Supplementary Note: Sequential edits to a helical minibinder against Integron from Aureimonas

The target was Integron from Aureimonas; the sequence used may be one domain of it: MLVVLLSPLSARGGDATPVLVGGESDLDACLSLGQVVGLDPAGDNVLAVRAGPGSGHAELDRLGPQRLVTVCDERGRWLGVVYAPEGSDTDCGTGSPQAERRAYRGPCRSGWVHASHVEIVAG
The starting binder was a 67-residue minibinder: NKLEEEFAEYIYKRMSPKNKKKFDKLRAQGLSGMEALDKMAKEDPKFKIFKDFILKRFLRKKAKAAA

Computed backbone of the complex, before any changes:
Amino acid sequence: MLVVLLSPLSARGGDATPVLVGGESDLDACLSLGQVVGLDPAGDNVLAVRAGPGSGHAELDRLGPQRLVTVCDERGRWLGVVYAPEGSDTDCGTGSPQAERRAYRGPCRSGWVHASHVEIVAG
Amino acid sequence: NKLEEEFAEYIYKRMSPKNKKKFDKLRAQGLSGMEALDKMAKEDPKFKIFKDFILKRFLRKKAKAAA
């Protein structure tokens, strides 16, 4: 009787929505740079990074003001981002072409942030 | 400065249409690619953030090609 172990806890492993990157062989895998803005310094002063595109999804990480992220995906008002851990110089690999559009699998963190606190740094 | 010309071409392809027009105007006035980029970054702090971001990507690509 192992059915319980298989289903409810991981049934919505789909509660996590992967951030997709790439999709064009002649373009960088993620094209846009975003910056965390508009946080309330009197509050907790962070932007939640979530497992999926919605406030109901689990919080994976928190970003402080002015943090730079690469914007790779978008679903409604939620941006799929990839970023190096704070204080690291890790190459996330998002500046290289990737013909297939697929879930991010590099060494950096990824997740979903609400667009209201991300300013796209227009090139 | 060969590297500088390569970077100018690299970042140009990634600029918005608005910033491409600015860059082209500055080049037509006689500025080098790097002079144009420096002037644009001085005038627009957001462009400076973008330029520094793209420079990091460029240098990583150059380092990998040399390996």
All structures and all effects on binding described here were computed, and none was measured.

Trial 1. The edits Y10→E and M15→F were made together in the starting design. Once they were introduced, the predicted interaction between binder and target weakened greatly, and the starting design stayed the running best. Y10, on helix 1, had made only marginal contact with the target's D28 and G95, while M15, in the loop that follows, had rested against the target's G123. No reliable placement was predicted for either new side chain. E10 would have brought a negative charge near the acidic D28, which may have been unfavorable, but the trial could not separate this from the effect of the bulkier F15.

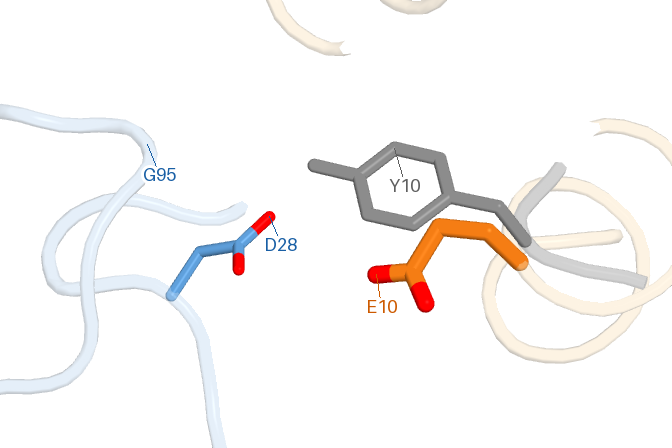
Close-up of Y10→E, with the variant laid onto the earlier design's pose, the old side chain in gray, the new one in orange and the target's D28 and G95 in blue. Only one of the repeated predictions is pictured each time, with dashes for its possible hydrogen bonds; a bond that most other predictions lack is treated as absent in the text.

Trial 2. The binder was changed by R14→V alone. What followed for predicted binding was impairment, plain but not among the largest seen in this work, and the edit was not kept. R14, on helix 1, had formed a salt bridge with the target's D28; V14, uncharged and shorter, made no steady contact with the target. In the new model the binder's K61 formed a salt bridge with D28 and its K64 hydrogen-bonded to the target's S96, while M15 lost its contact with G123 and I49 its contact with V121. The loss of positive charge at position 14 probably mattered, and K61 did not appear to make up for it fully.

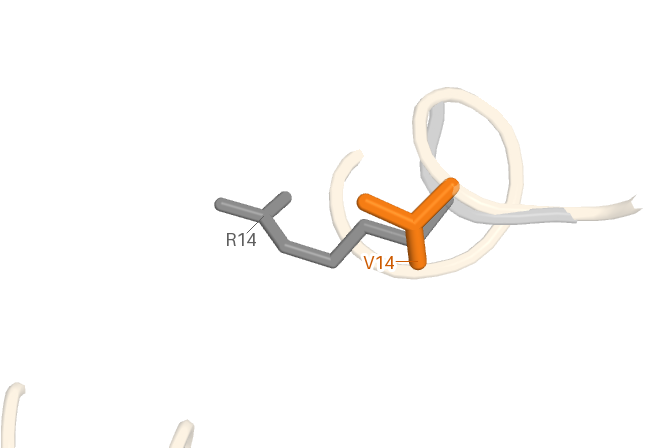
Close-up of R14→V, with the old binder laid onto the new pose; no target residue is close enough to be drawn.

Trial 3. K46→Q and I49→M, both on helix 4, were introduced together. The interaction made by this variant was predicted to lose a great deal of strength against the running best, which remained the starting design. K46 had hydrogen-bonded to the target's Q35 and formed a salt bridge with its E119, and I49 had sat against the target's L68 and V121. The model gave no dependable position for Q46 or M49. Glutamine is polar but uncharged, so it could not have kept the salt bridge with E119, a likely part of the loss. Methionine is still hydrophobic, and its share of the result is unknown.

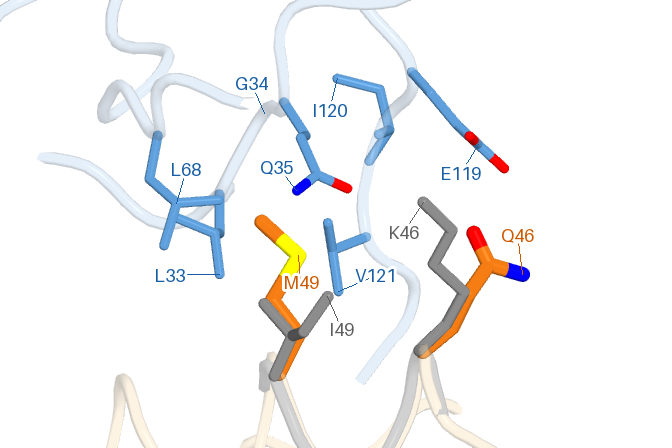
Close-up of K46→Q and I49→M, with the variant laid onto the earlier design's pose and the target's L33, G34, Q35, L68, E119, I120 and V121 drawn.

Trial 4. R14→I on helix 1 was combined with K64→F on helix 4. Incorporating the pair was predicted to reduce affinity severely, and neither edit was carried forward. In the running best, R14 had paired with the target's D28 and K64 with its D91, each through a salt bridge. Both replacements were uncharged and hydrophobic, and neither was placed with confidence. Removing positive charge opposite two acidic residues is a plausible cause. The earlier R14→V result suggested that position 14 contributed, but the effect of F64 was not isolated.

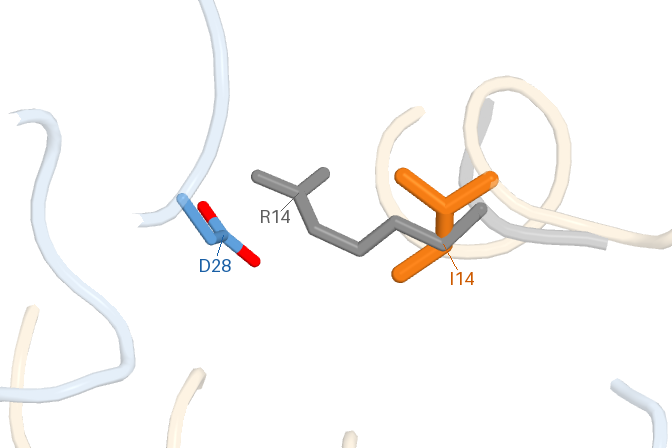
Close-up of R14→I, with the variant laid onto the earlier design's pose and the target's D28 drawn.

Trial 5. S16→T was made alone, in the loop after helix 1. The edit was judged a predicted winner for binding the target, with a plain improvement, and T16 became part of the running best. S16 had hydrogen-bonded to the target's G123 both backbone to backbone and from its side chain to the G123 backbone. T16 kept both bonds and also lay against the target's A122 and G123. F50, on helix 4, gained contact with A122 as well. Threonine keeps the hydroxyl of serine and adds a methyl group, and this small gain in hydrophobic surface probably helped.

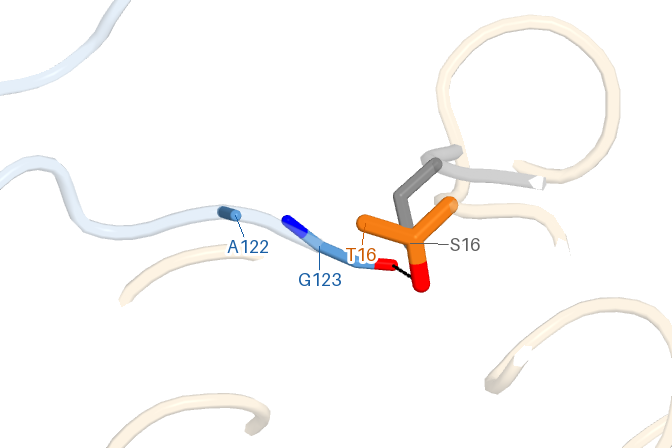
Close-up of S16→T, with the target's A122 and G123 drawn.

Trial 6. F50→Y and K64→R, both on helix 4, were added to the design carrying T16. The variant was predicted to gain affinity, again by a plain margin, and both edits joined T16 in the running best. F50 had lain against the target's A122 and G123; Y50 kept those contacts and reached V121 too. K64 had formed a salt bridge with the target's D91; R64 kept it and added a hydrogen bond to S96. Both new residues preserved the main character of the old ones, an aromatic ring and a positive charge, while touching more of the target. Either edit, or both, may account for the gain.

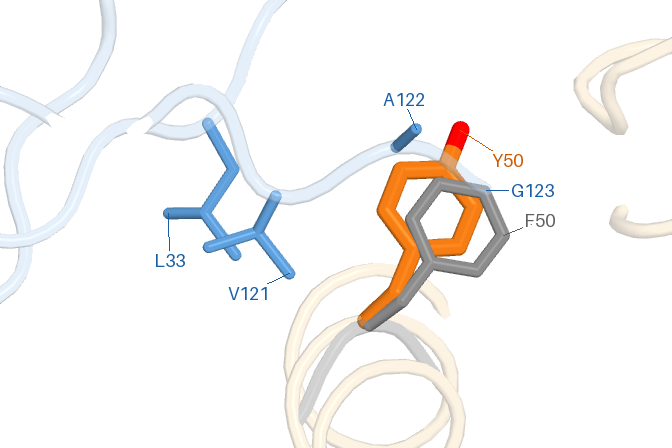
Close-up of F50→Y, with the target's L33, V121, A122 and G123 drawn.

Trial 7. R57→E and R60→V were made together on helix 4. Once they were introduced, the predicted interaction between binder and target weakened greatly, and the running best was unchanged. R57 had formed a salt bridge with the target's D28, hydrogen bonds to T94 and to the backbone of C30 and T94, and a contact with G95; E57 kept only a slight touch on G95. R60 had bridged to D89, hydrogen-bonded to its backbone and lain against D91; V60 kept contact with both aspartates but without charge. R14 gained a hydrogen bond to the backbone of G95, and F53 gained contacts with L68 and T70. Against that, T16 lost A122, Y50 lost V121 and R64 lost S96. Replacing two positive charges beside acidic residues, one of them with a negative charge, probably outweighed the gains.

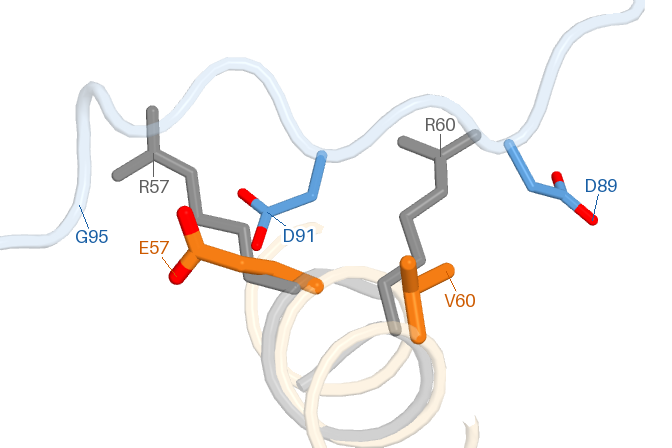
Close-up of R57→E and R60→V, with the old binder laid onto the new pose and the target's D89, D91 and G95 drawn.

Trial 8. The binder was changed by F53→L, a single edit on helix 4. What followed for predicted binding was severe impairment, and F53 was retained. F53 had rested against the target's L33. Leucine is also hydrophobic, yet no trustworthy position was predicted for L53. The contacts alone do not explain so large a loss; the smaller side chain and the missing aromatic ring are possible reasons.

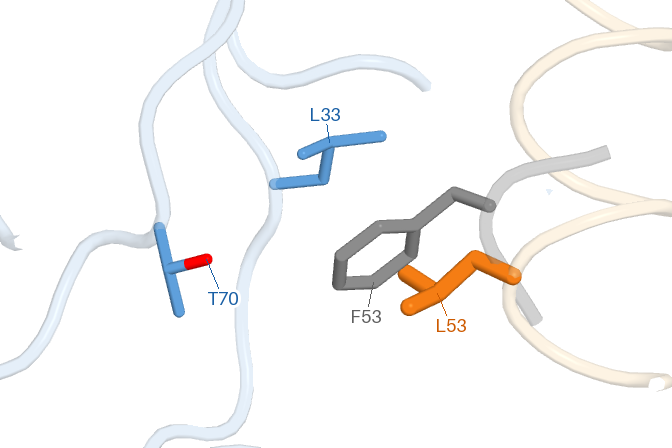
Close-up of F53→L, with the target's L33 and T70 drawn.

Trial 9. R57→H was made alone on helix 4. The interaction made by this variant was predicted to lose a great deal of strength against the running best, which kept R57. That arginine had joined a salt bridge with the target's D28 to hydrogen bonds with T94 and the backbone of C30 and T94, and it also touched G95. H57 was not placed reliably. Histidine is shorter than arginine and largely uncharged at neutral pH, so it was probably a poor substitute beside D28. As a single edit, this tied a large predicted loss to position 57 itself.

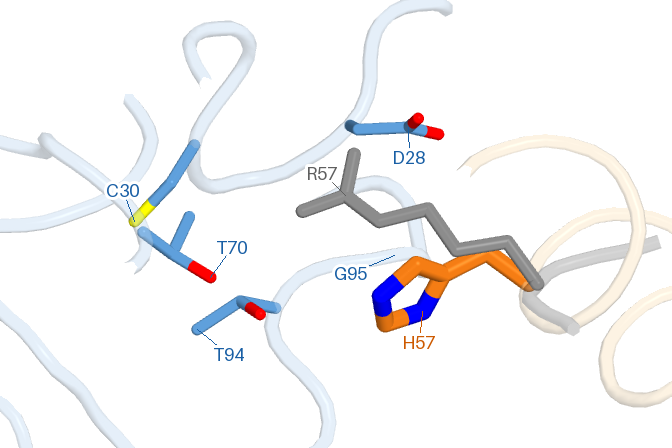
Close-up of R57→H, with the target's D28, C30, T70, T94 and G95 drawn.

Trial 10. R60→Y, another single edit on helix 4, was tried next. Incorporating it was predicted to reduce affinity severely, and R60 stayed in the running best. R60 had formed a salt bridge with the target's D89, a hydrogen bond to the D89 backbone and a contact with D91. No firm position was predicted for Y60. Tyrosine is large and can hydrogen-bond, but it carries no positive charge, which is the likeliest reason it failed to replace arginine next to two aspartates.

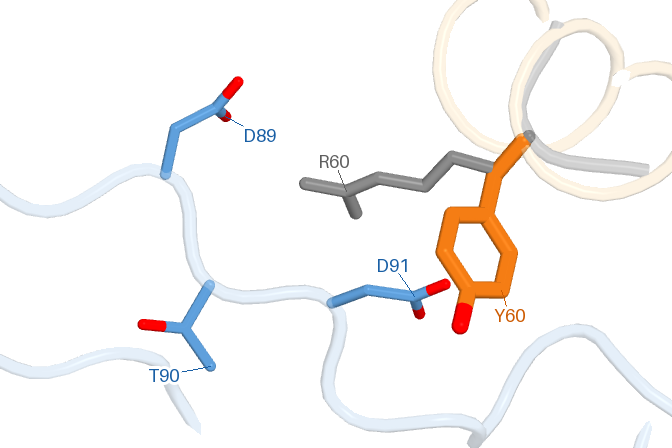
Close-up of R60→Y, with the variant laid onto the earlier design's pose and the target's D89, T90 and D91 drawn.

Trial 11. Y50→F and R64→G were made together on helix 4. The pair was judged a predicted loser for binding the target, by a large margin, and Y50 and R64 were kept. F50 still lay against the target's A122 and G123 but no longer met V121. G64, with no side chain, had no steady contact with the target, so the salt bridge with D91 and the hydrogen bond to S96 were gone. The loss of charge at position 64 probably contributed, although the trial did not separate it from the change at position 50.

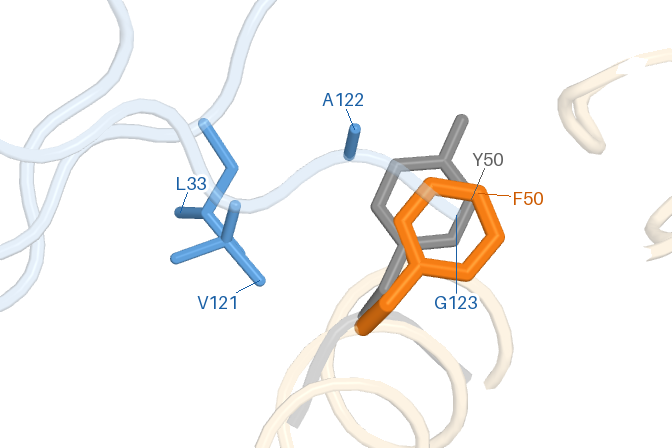
Close-up of Y50→F, with the target's L33, V121, A122 and G123 drawn.

Trial 12. I49→K and R60→M were combined on helix 4. The variant was predicted to lose much of its affinity, and neither edit was carried forward. I49 had sat against the target's hydrophobic L68 and V121, and R60 had held D89 by a salt bridge and a backbone hydrogen bond while touching D91. Neither K49 nor M60 was given a confident position. The pair put a charge where a hydrophobic side chain had been and a hydrophobic side chain where a charge had been, a mismatch that may explain the result. R60→Y had already been costly alone, so the part played by K49 remained open.

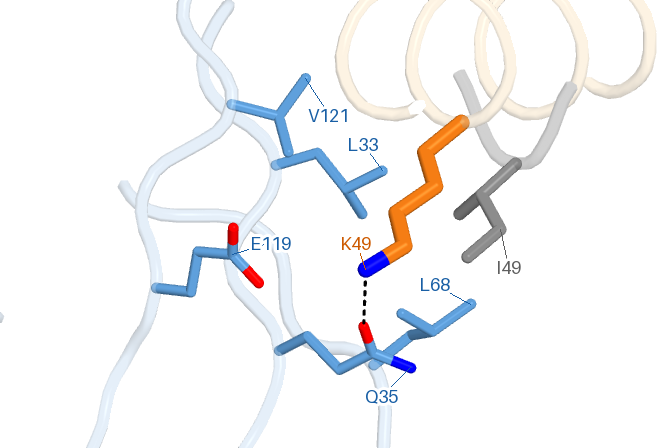
Close-up of I49→K, with the target's L33, Q35, L68, E119 and V121 drawn.

Trial 13. K46→L and R57→S were made together on helix 4. Once they were introduced, the predicted interaction between binder and target weakened greatly, and the running best stood. K46 had lain against the target's E119 and formed a salt bridge with it, and R57 had its salt bridge with D28 and its hydrogen bonds to C30 and T94. The model settled on no clear position for L46 or S57. Both edits removed a positive charge facing an acidic residue, which probably hurt. The loss seen with R57→H alone suggested that S57 could have been enough, so the effect of L46 was uncertain.

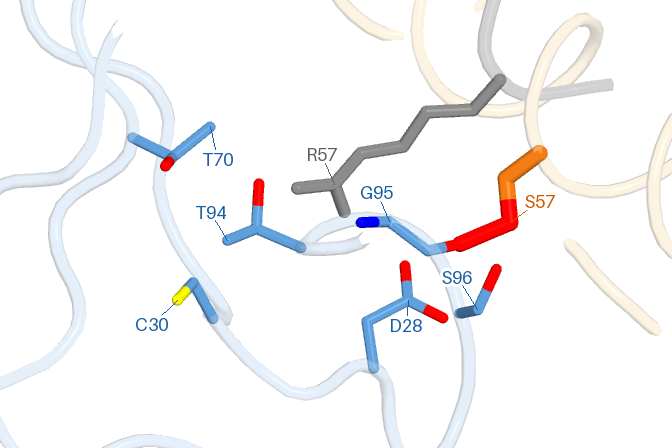
Close-up of R57→S, with the target's D28, C30, T70, T94, G95 and S96 drawn.

Trial 14. The binder was changed by N19→H on helix 2 and K46→W on helix 4. What followed for predicted binding was severe impairment, and both original residues were retained. N19 had hydrogen-bonded to the backbone of the target's G123 and rested against that residue; K46 had bridged to E119. H19 and W46 were both left without a reliable position. Tryptophan is bulky and uncharged, so the salt bridge with E119 could not have survived, a probable part of the loss. What H19 contributed was not resolved.

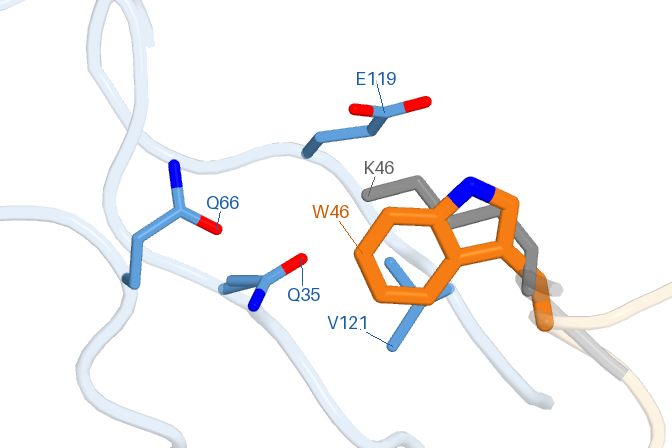
Close-up of K46→W, with the target's Q35, Q66, E119 and V121 drawn.

Trial 15. F53→Y and R57→V were introduced together on helix 4. The interaction made by this variant was predicted to lose a great deal of strength against the running best, and neither edit was kept. Y53 held the contact with the target's L33 and added L68 and T70, whereas V57 made no steady contact in place of R57's salt bridge and hydrogen bonds. Elsewhere, Y50 gained L33 but lost V121, R60 gained contact with the D89 side, K61 gained a hydrogen bond to S96 as R64 lost its own, and T16 lost A122. The uncharged V57 was the likelier source of the loss, in keeping with R57→H.

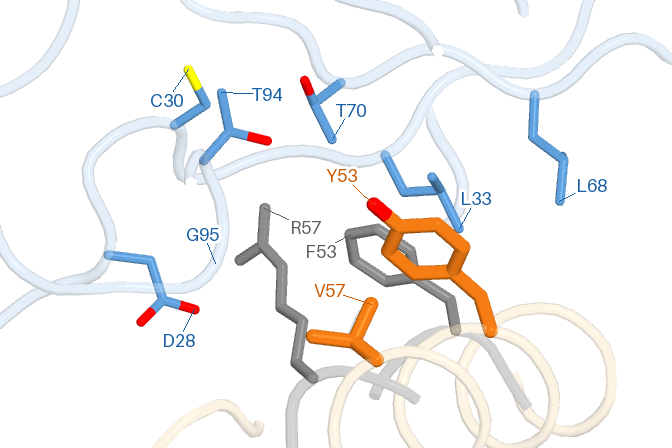
Close-up of F53→Y and R57→V, with the target's D28, C30, L33, L68, T70, T94 and G95 drawn.

Trial 16. F53→Y was paired with K56→E, again on helix 4. Incorporating both was predicted to reduce affinity severely, and F53 and K56 stayed in the running best. F53 had rested against the target's L33, and K56 had formed a salt bridge with its D89. Neither new side chain was positioned with confidence. E56 would have set a negative charge near the negative D89, so repulsion is a reasonable inference, though the effect of Y53 was not isolated.

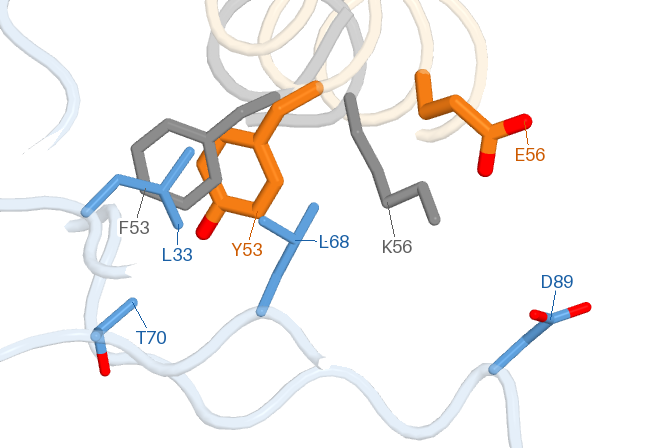
Close-up of F53→Y and K56→E, with the target's L33, L68, T70 and D89 drawn.

Trial 17. R60→K and R64→H were made together on helix 4. The pair was judged a predicted loser for binding the target, by a large margin, and both arginines were kept. K60 preserved the salt bridge with the target's D89 and the contact with D91 but lost the hydrogen bond to the D89 backbone. H64 only grazed D91, without the salt bridge or the hydrogen bond to S96 that R64 had made. Histidine's weaker positive charge probably played a part, but the trial did not show how the loss was divided.

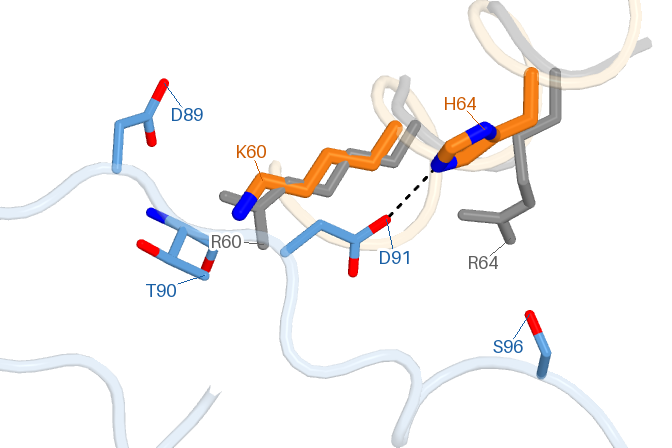
Close-up of R60→K and R64→H, with the target's D89, T90, D91 and S96 drawn.

The overall best design was therefore the one reached in trial 6, which carried S16→T, F50→Y and K64→R. It was predicted to bind far better than the starting design, with a confidently modelled interface: NKLEEEFAEYIYKRMTPKNKKKFDKLRAQGLSGMEALDKMAKEDPKFKIYKDFILKRFLRKKARAAA

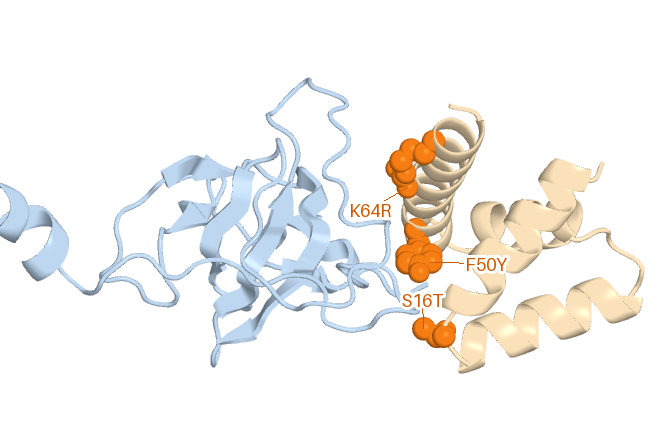
The whole final complex, with the target in pale blue, the binder in pale orange and the side chains that differ from the start as orange spheres.

What the predictions favored against this target was a helix 4 rich in positive charge, set against the target's acidic residues. Arginine was favored at positions 57 and 60, facing D28 and D89 with D91; single edits to histidine and tyrosine, respectively, were each very costly. R14, also facing D28, was favored over valine. Lysine at 46 and 56, facing E119 and D89, and arginine at 64, facing D91 and S96, fit the same pattern, but those positions were changed only alongside others.

Between these charges, the predictions favored hydrophobic or aromatic contact. F53, against L33, was clearly preferred to leucine, while tyrosine there was never tested alone. I49 suited L68 and V121, though its replacements also came in pairs. Y50 reached V121, A122 and G123 in the best design, but its benefit was not separated from that of R64. Near G123, a small side chain with a hydroxyl was favored at position 16, threonine above serine; N19 also bonded there, with its own importance unresolved.

The predictions advise against removing or reversing the positive charges that face the acidic residues, and against trimming F53. They also show that added contacts elsewhere need not make up for a lost arginine.